Student: The target is a DUF465 domain-containing protein from Robiginitomaculaceae: MSDDHSSDLPNVANDEAAEPSREELEALLEKLRLEHRRVDLEIDALIETGVSDVLKIRRMKKIKLSMKDQIVYLENQLTPDIIA

The starting binder is a nanobody: QVQLVESGGGLVQAGGSLRLSCAASGSTRLIGVMGWYRQAPGKQRELVAAITRGGSTNYADSVKGRFTISRGNAKNTVYLQMNSLSVEDTAVYYCAASPGSDQAIRLSEVIPFYWGQGTQVTVSS

Computed backbone of the complex, before any changes:
């Protein structure tokens, strides 16, 4: 059995430093979703105010797409209801 | 939780070189991209260089050919080799990281989620 003798939180296994907890994944995903909404609102505000920097708006839309990819990636890291 | 720790900043004469290091610790498997941003006085923070876990790189036009980003053997450390420095490179340099797949190709469009405290680079004439 060799592993989690508990009292020492040191090198339990080869993956301990690399693997996030489910709580960490969920917190990061929530942060990404909030940032995605914030960017979306900023794009809307730039369009509504008539600021005609088309290149800036286009760049922000690409950032929004990249955030969607990150969200999907994190959702795929979460294993649905496997704790049982 | 990911922590980023920078080192290697300082004072250097124009034409000189510095190498910055950034070590990531904690839940690092989620990190898909790491990189460097800088902020000069009175300017917005800007991307300098980024590298994916898979090794793809992106550089700001202003540093191409002078700066090189690389990963260390542990894969959770990145370096920025800065050559031919000029006064215009004076700034606080921040290590940054973001979650994503190893094969992410949208380096310039990824928003960093983890930031270091920053390290000052000052280039004197």
């Amino acid at each position: 059995m060799s592993d989690d003798h508990s009292s020492d939180l040191p090198n339990v296994a080869n993956d301990e430093a690399a693997e996030p907890s489910r709580e960490e994944l969920e917190a990061l995903l929530e942060k990404l979703r909030l940032e995605h909404r914030r960017v979306d609102l900023e794009i809307d505000a730039l369009i509504e105010t008539g600021v005609s920097d088309v290149l800036k708006i286009r760049r922000m839309k690409k950032i929004k797409l990249s955030m969607k990819d990150q969200i999907v990636y994190l959702e795929n890291q979460l294993t649905p209801d496997i704790i049982a | 939780q990911v922590q980023l720790v920078e080192s290697g900043g300082g004072l250097v004469q124009a034409g000189g070189s510095l190498r910055l290091s950034c070590a990531a610790s904690g839940s690092t498997r989620l990190i898909g991209v790491m990189g460097w941003y800088r902020q000069a006085p009175g300017k917005q923070r800007e991307l300098v260089a980024a590298i994916t876990r898979g090794g793809s790189t992106n550089y700001a036009d202003s540093v191409k050919g002078r700066f090189t980003i690389s990963r260390g053997n542990a894969k959770n450390t990145v370096y920025l080799q800065m050559n031919s420095l000029s006064v215009e490179d004076t700034a606080v340099y921040y290590c940054a990281a973001s979650p994503g797949s190893d094969q992410a190709i949208r380096l310039s469009e990824v928003i960093p989620f983890y930031w270091g405290q920053g390290t000052q680079v000052t280039v004197s004439s």

Where do they meet?

Tutor: With each chain numbered sequentially, the binder's CDR1 lies against the target's loop around Ala18 to Pro20 and the helix that follows. CDR3 covers a helical surface that includes target Leu28, Lys62, Ile63, Met67, Gln70 and Tyr73. All structures and effects here come from computation, not experiment.

Student: In the first round, is binding preserved, improved or reduced following R29S/L30I/S108E/F113Q?

Tutor: Improved, by prediction, so this becomes the incumbent, the design that further replacements build on. Binder Ser29 rests against target Ala17 and Glu19, giving up arginine's salt bridge to Glu19 and hydrogen bonds to Ala18 and Gln77. Ile30 keeps target Pro20 and trades Leu25 for Tyr73. Gln113 retains phenylalanine's packing against target Leu28 and Leu32, loses Lys31 and hydrogen-bonds to Glu35. Binder position 108 has no lasting partner either way. No single replacement can take the credit.

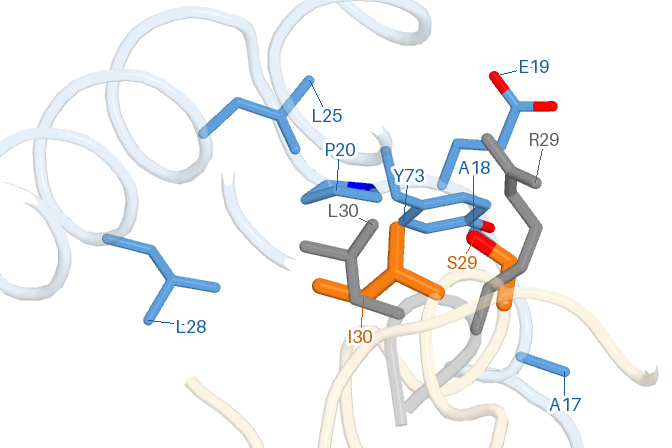
R29S/L30I near target Ala17, Glu19, Pro20 and Tyr73, with old side chains gray, new ones orange and target residues blue. Throughout, dashed lines are the polar contacts of just the one model drawn; the description keeps to bonds found in a majority of the models.

Student: What is your best estimate of whether R106D strengthens, weakens or preserves binding?

Tutor: It preserves it, by this estimate, and the incumbent stays. The arginine only grazes target Leu65, and the aspartate only grazes target Lys62. So little contact may explain why reversing the charge hardly matters.

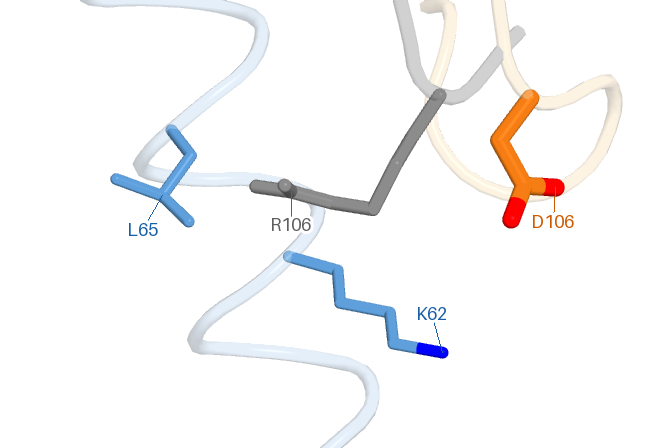
R106D beside target Lys62 and Leu65.

Student: What is the impact of G100K on binding strength?

Tutor: Predicted binding strength decreases sharply. Binder Gly100 just brushes target Tyr73, and with lysine the binder cannot be placed reliably. The loop may need glycine's small size or backbone freedom.

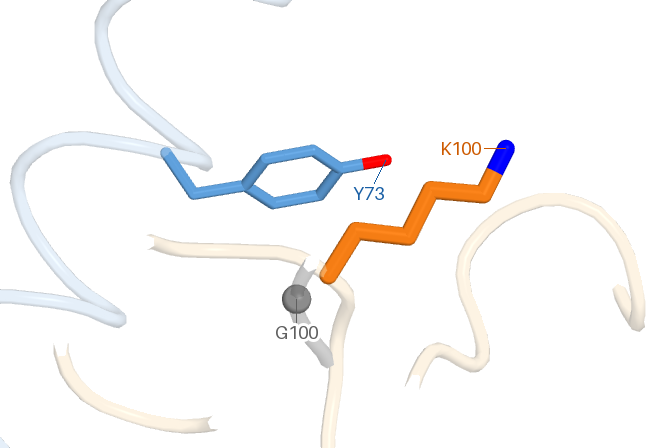
G100K overlaid on the earlier pose, beside target Tyr73.

Student: Would E109L hurt how this binder sticks to the target?

Tutor: Yes, it's predicted to hurt badly. Binder Glu109 lies against target Lys62, and its backbone hydrogen-bonds to target Ser66. Leucine leaves no dependable binding arrangement. It could offer the same backbone bond, so the likelier loss is the negative charge beside a basic patch.

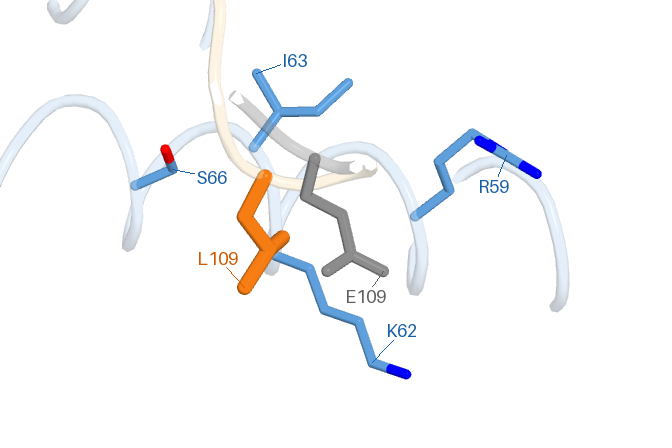
E109L overlaid on the earlier pose, among target Arg59, Lys62, Ile63 and Ser66.

Student: Is binding preserved, improved or reduced following G26L/S29T/G100A/Y114A?

Tutor: Greatly reduced, in the prediction, with no trustworthy placement. In the incumbent, Ser29 sits against target Ala17 and Glu19, while Gly26, Gly100 and Tyr114 skim target Ala18, Tyr73 and Leu28, respectively. Losing both glycines may strain the loops, but the replacements cannot be judged separately.

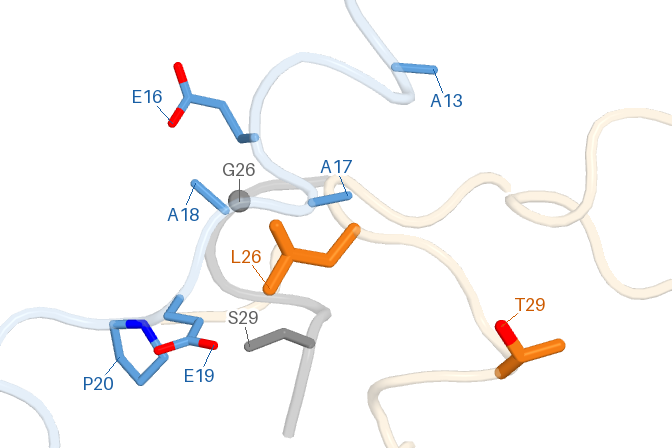
S29T/G26L overlaid on the earlier pose, along target Glu16 to Pro20.

Student: Would you estimate that S27G/I30T/S101K/R106Y strengthens, weakens or preserves binding?

Tutor: It weakens it, by this estimate. Binder Gly27 loses serine's hydrogen bond to target Glu24 and most of its contact with Pro20. Thr30 still meets target Pro20 and Tyr73, Lys101 still meets that tyrosine, and Tyr106 finds no steady partner. Thinner, less hydrophobic packing around the proline is one possible cause.

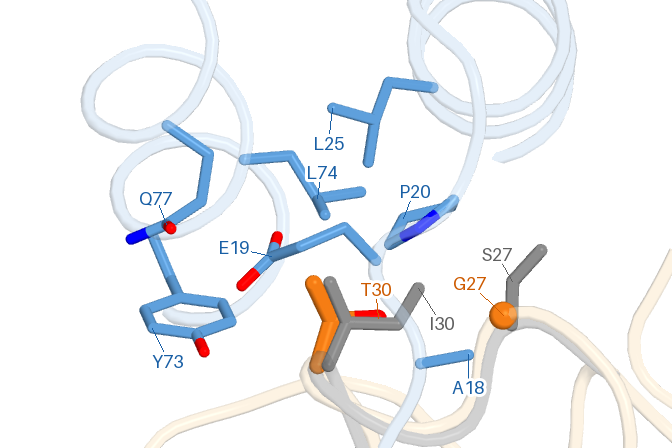
I30T/S27G near target Ala18, Glu19, Pro20 and Tyr73.

Student: How does G26E affect binding strength?

Tutor: Computed binding strength decreases steeply. Binder Gly26 has only glancing contact with target Ala18, and the variant has no well-defined fit. Repulsion from nearby target Glu16 and Glu24 is plausible.

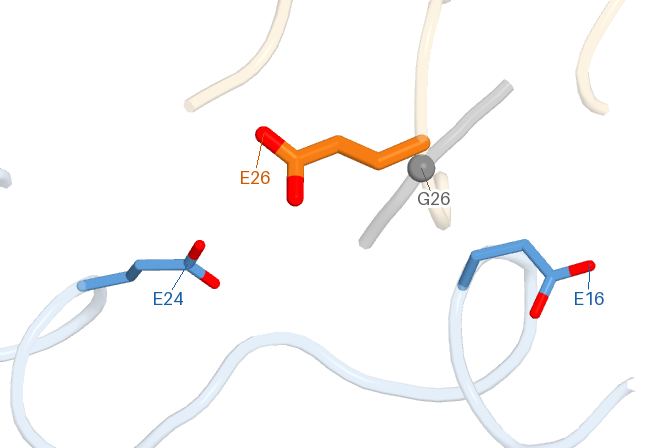
G26E with target Glu16 and Glu24.

Student: Would G26Y/P99M/G100M/Q113I hurt binding?

Tutor: Yes, it's predicted to hurt a great deal, leaving the binder's position uncertain. In the incumbent, Pro99 nestles against target Leu28 and Leu74, and Gln113 hydrogen-bonds to target Glu35. Isoleucine's side chain cannot make that bond, and the other replacements add bulk. Any of these could contribute.

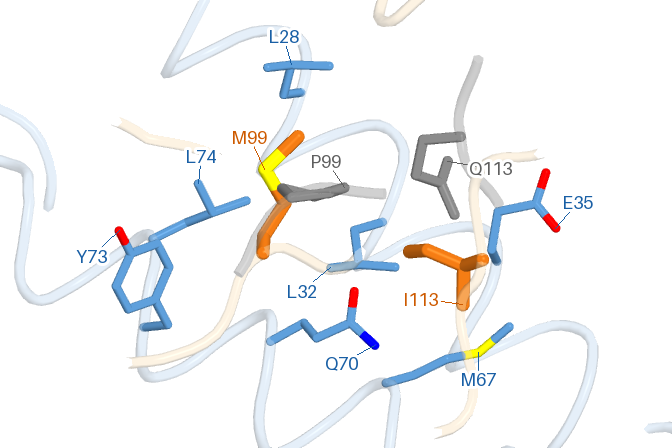
P99M/Q113I near target Leu28, Leu32, Glu35 and Leu74.

Student: Is binding preserved, improved or reduced following I111V?

Tutor: Improved, as modelled, and this is the new incumbent. Binder Ile111 touches target Ile63 and Met67; valine keeps Met67, releases Ile63 and gains a backbone hydrogen bond to target Gln70. Binder Gln113 also switches its hydrogen bond from target Glu35 to Gln70, and binder Ile30 picks up target Leu25. The shorter side chain may let CDR3 settle more closely around Gln70.

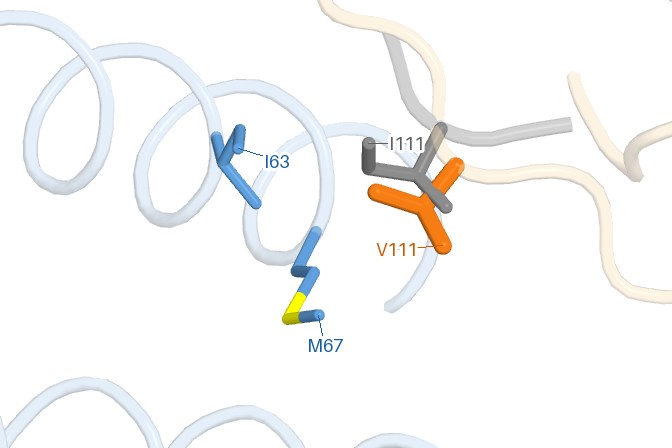
I111V beside target Ile63 and Met67.

Student: What is your estimate for G26R/S27T/P99I/R106L: stronger, weaker or preserved binding?

Tutor: Preserved, by this estimate, so the incumbent stays. The binder shifts. Its Arg26 forms a salt bridge with target Glu24 and a hydrogen bond to the backbone of Glu19. Ile99 keeps target Leu28 and Leu74, adding Tyr73 and a backbone bond to Gln70. Binder Glu108 pairs with target Lys62, and binder Tyr114 reaches target Leu28.

Against that, Thr27 loses target Pro20 and Glu24, and binder Thr28 and Ser29 lose backbone bonds to target Ala18. Leu106 gives up the packing on target Leu65 and salt bridge to Asp69 that arginine makes in this incumbent. Gains and losses seem to cancel.

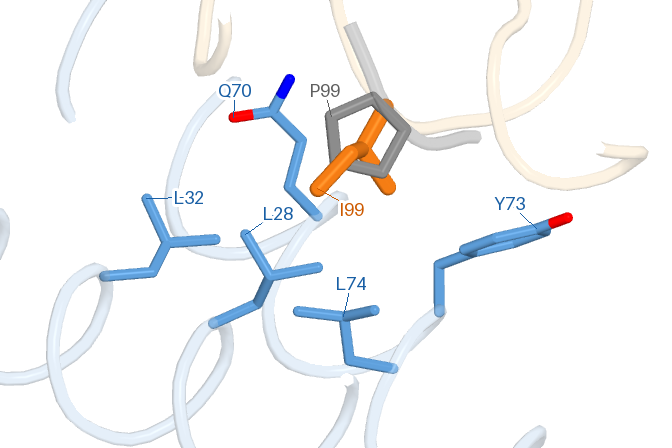
P99I among target Leu28, Gln70, Tyr73 and Leu74.

Student: What does P99W/G100K/R106Y/E108Y do to binding strength?

Tutor: Predicted binding strength decreases greatly, and no convincing complex emerges. G100K is already damaging alone in an earlier round, so it may suffice. Tryptophan could also crowd target Leu28, Gln70 and Leu74, and binder Tyr106 cannot keep the salt bridge to target Asp69.

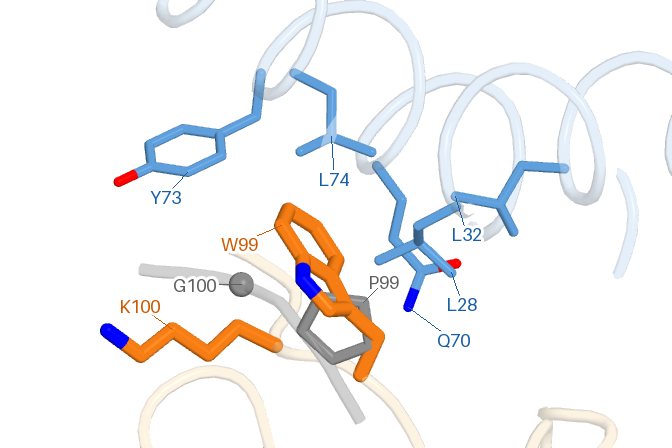
P99W/G100K near target Leu28, Gln70, Tyr73 and Leu74.

Student: Would E109M hurt how the binder sticks?

Tutor: Yes, it's predicted to hurt severely. Glutamate's contacts with target Lys62 and Ser66 give way to an unresolved arrangement. Flexible methionine fares like branched leucine, which suggests that hydrophobic packing cannot substitute for the carboxylate here.

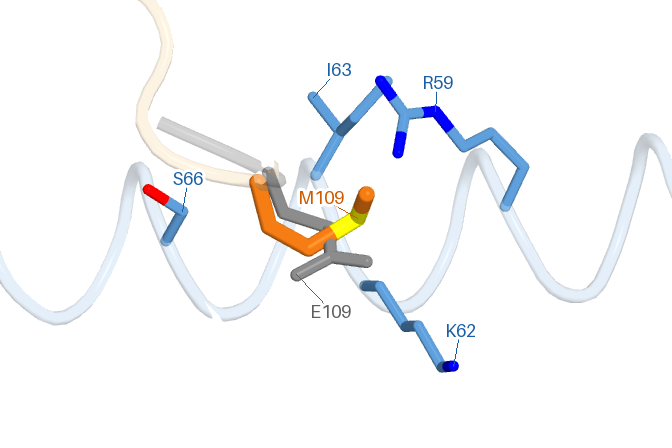
E109M overlaid on the earlier pose, among target Arg59, Lys62, Ile63 and Ser66.

Student: Is binding preserved, improved or reduced following S27M?

Tutor: Much reduced, by prediction. Methionine lies against target Pro20 and Glu24 but lacks serine's hydrogen bond to the latter. Nearby, binder Thr28 loses its backbone bond to target Ala18, and binder Ser29 loses its packing on target Ala17 and its hydrogen bond to Glu19. The longer side chain seems to disturb how CDR1 lines up with the target's loop.

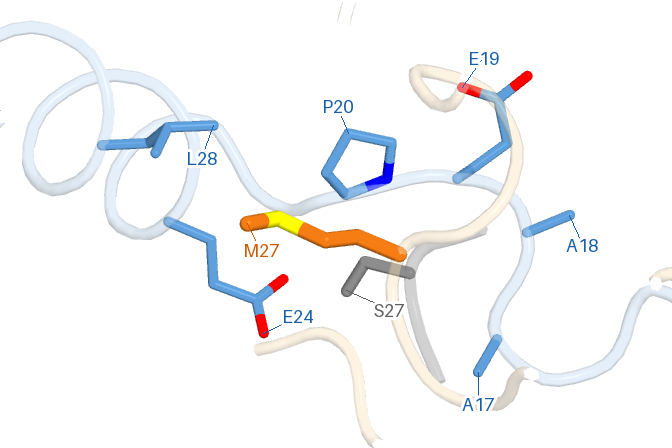
S27M near target Ala17 to Pro20 and Glu24.

Student: Do you estimate that P99H strengthens, weakens or preserves binding?

Tutor: It weakens it considerably, by this estimate. Binder Pro99 is tucked among target Leu28, Gln70 and Leu74, and with histidine the complex has no clear arrangement. A polar aromatic ring probably suits this largely hydrophobic spot poorly.

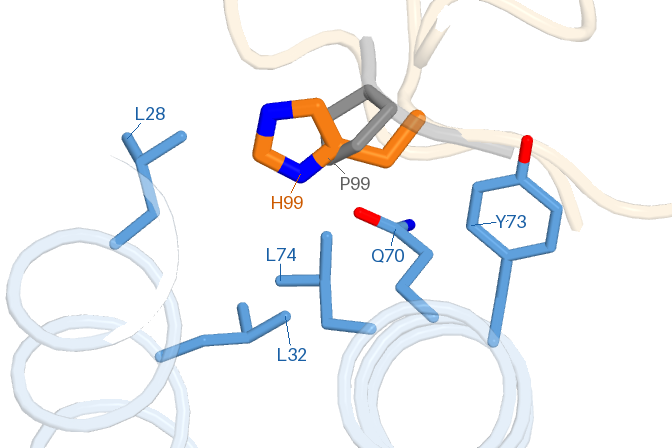
P99H among target Leu28, Gln70, Tyr73 and Leu74.

Student: What is the impact of S29W on binding strength?

Tutor: Predicted binding strength decreases by a wide margin. Binder Ser29 fits against target Ala17 and Glu19, hydrogen-bonding to Glu19 and the backbone of Ala18. With tryptophan, no reliable fit appears. The starting design accommodates arginine here, so the rigid ring is a likelier problem than size alone.

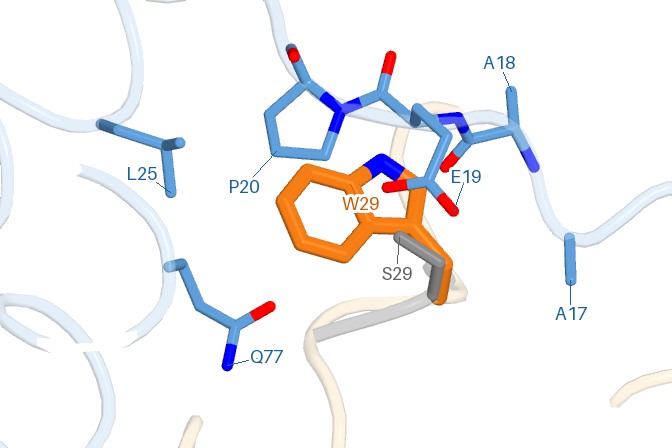
S29W overlaid on the earlier pose, near target Ala17, Ala18, Glu19 and Pro20.

Student: Would P99V hurt how this binder sticks to the target?

Tutor: No, it's predicted to help, actually, and this becomes the incumbent. Binder Val99 keeps target Leu74 and makes a backbone hydrogen bond to target Gln70, while binder Tyr114 takes over the packing against target Leu28. Some contacts go: binder Ser27 loses its hydrogen bond to target Glu24, and binder Ser29 and Gln113 come away from target Ala17 and Leu32, respectively. Valine is compact and nonpolar like proline but lacks its constraining ring, which may let CDR3 sit better against Gln70.

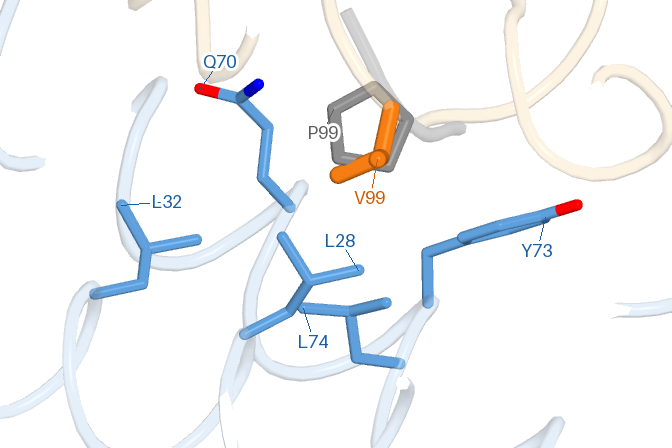
P99V among target Leu28, Gln70, Tyr73 and Leu74.

Student: Which design comes out best overall?

Tutor: The one carrying R29S/L30I/P99V/S108E/I111V/F113Q. It is predicted to bind far better than the starting design, with moderate confidence in the modelled interface. Its sequence is: QVQLVESGGGLVQAGGSLRLSCAASGSTSIIGVMGWYRQAPGKQRELVAAITRGGSTNYADSVKGRFTISRGNAKNTVYLQMNSLSVEDTAVYYCAASVGSDQAIRLEEVVPQYWGQGTQVTVSS

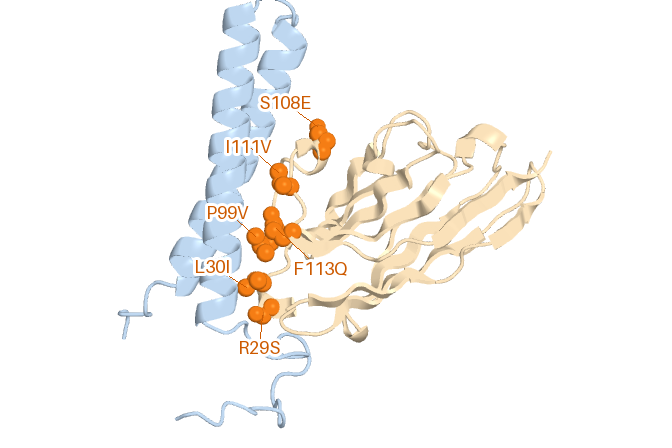
The whole final complex, with the target pale blue, the binder pale orange and the side chains that differ from the start as orange spheres.

Student: What does this target want from a binder?

Tutor: The predictions favor a CDR3 gathered around target Gln70, which hydrogen-bonds to binder Gln113 and to the backbones of binder Val99 and Val111. Compact nonpolar side chains suit positions 99 and 111, where they meet target Leu74 and Met67, while binder Gln113 and Tyr114 cover target Leu28.

They also favor glutamate at binder position 109, which in the final design forms a salt bridge with target Arg59 and lies against Lys62 and Ile63. Binder Arg106 pairs with target Asp69, though no round isolates the value of that pair. In CDR1, the preference is for small polar serines at 27 and 29, against target Pro20 and Glu19, and a hydrophobic residue at 30 to touch target Pro20, Leu25 and Tyr73.

The predictions argue against leucine or methionine at binder position 109, methionine at 27, aromatic rings at 29 or 99, and glutamate at 26. Binder Gly100 is best left alone, since every variant that replaces it is predicted to bind far worse.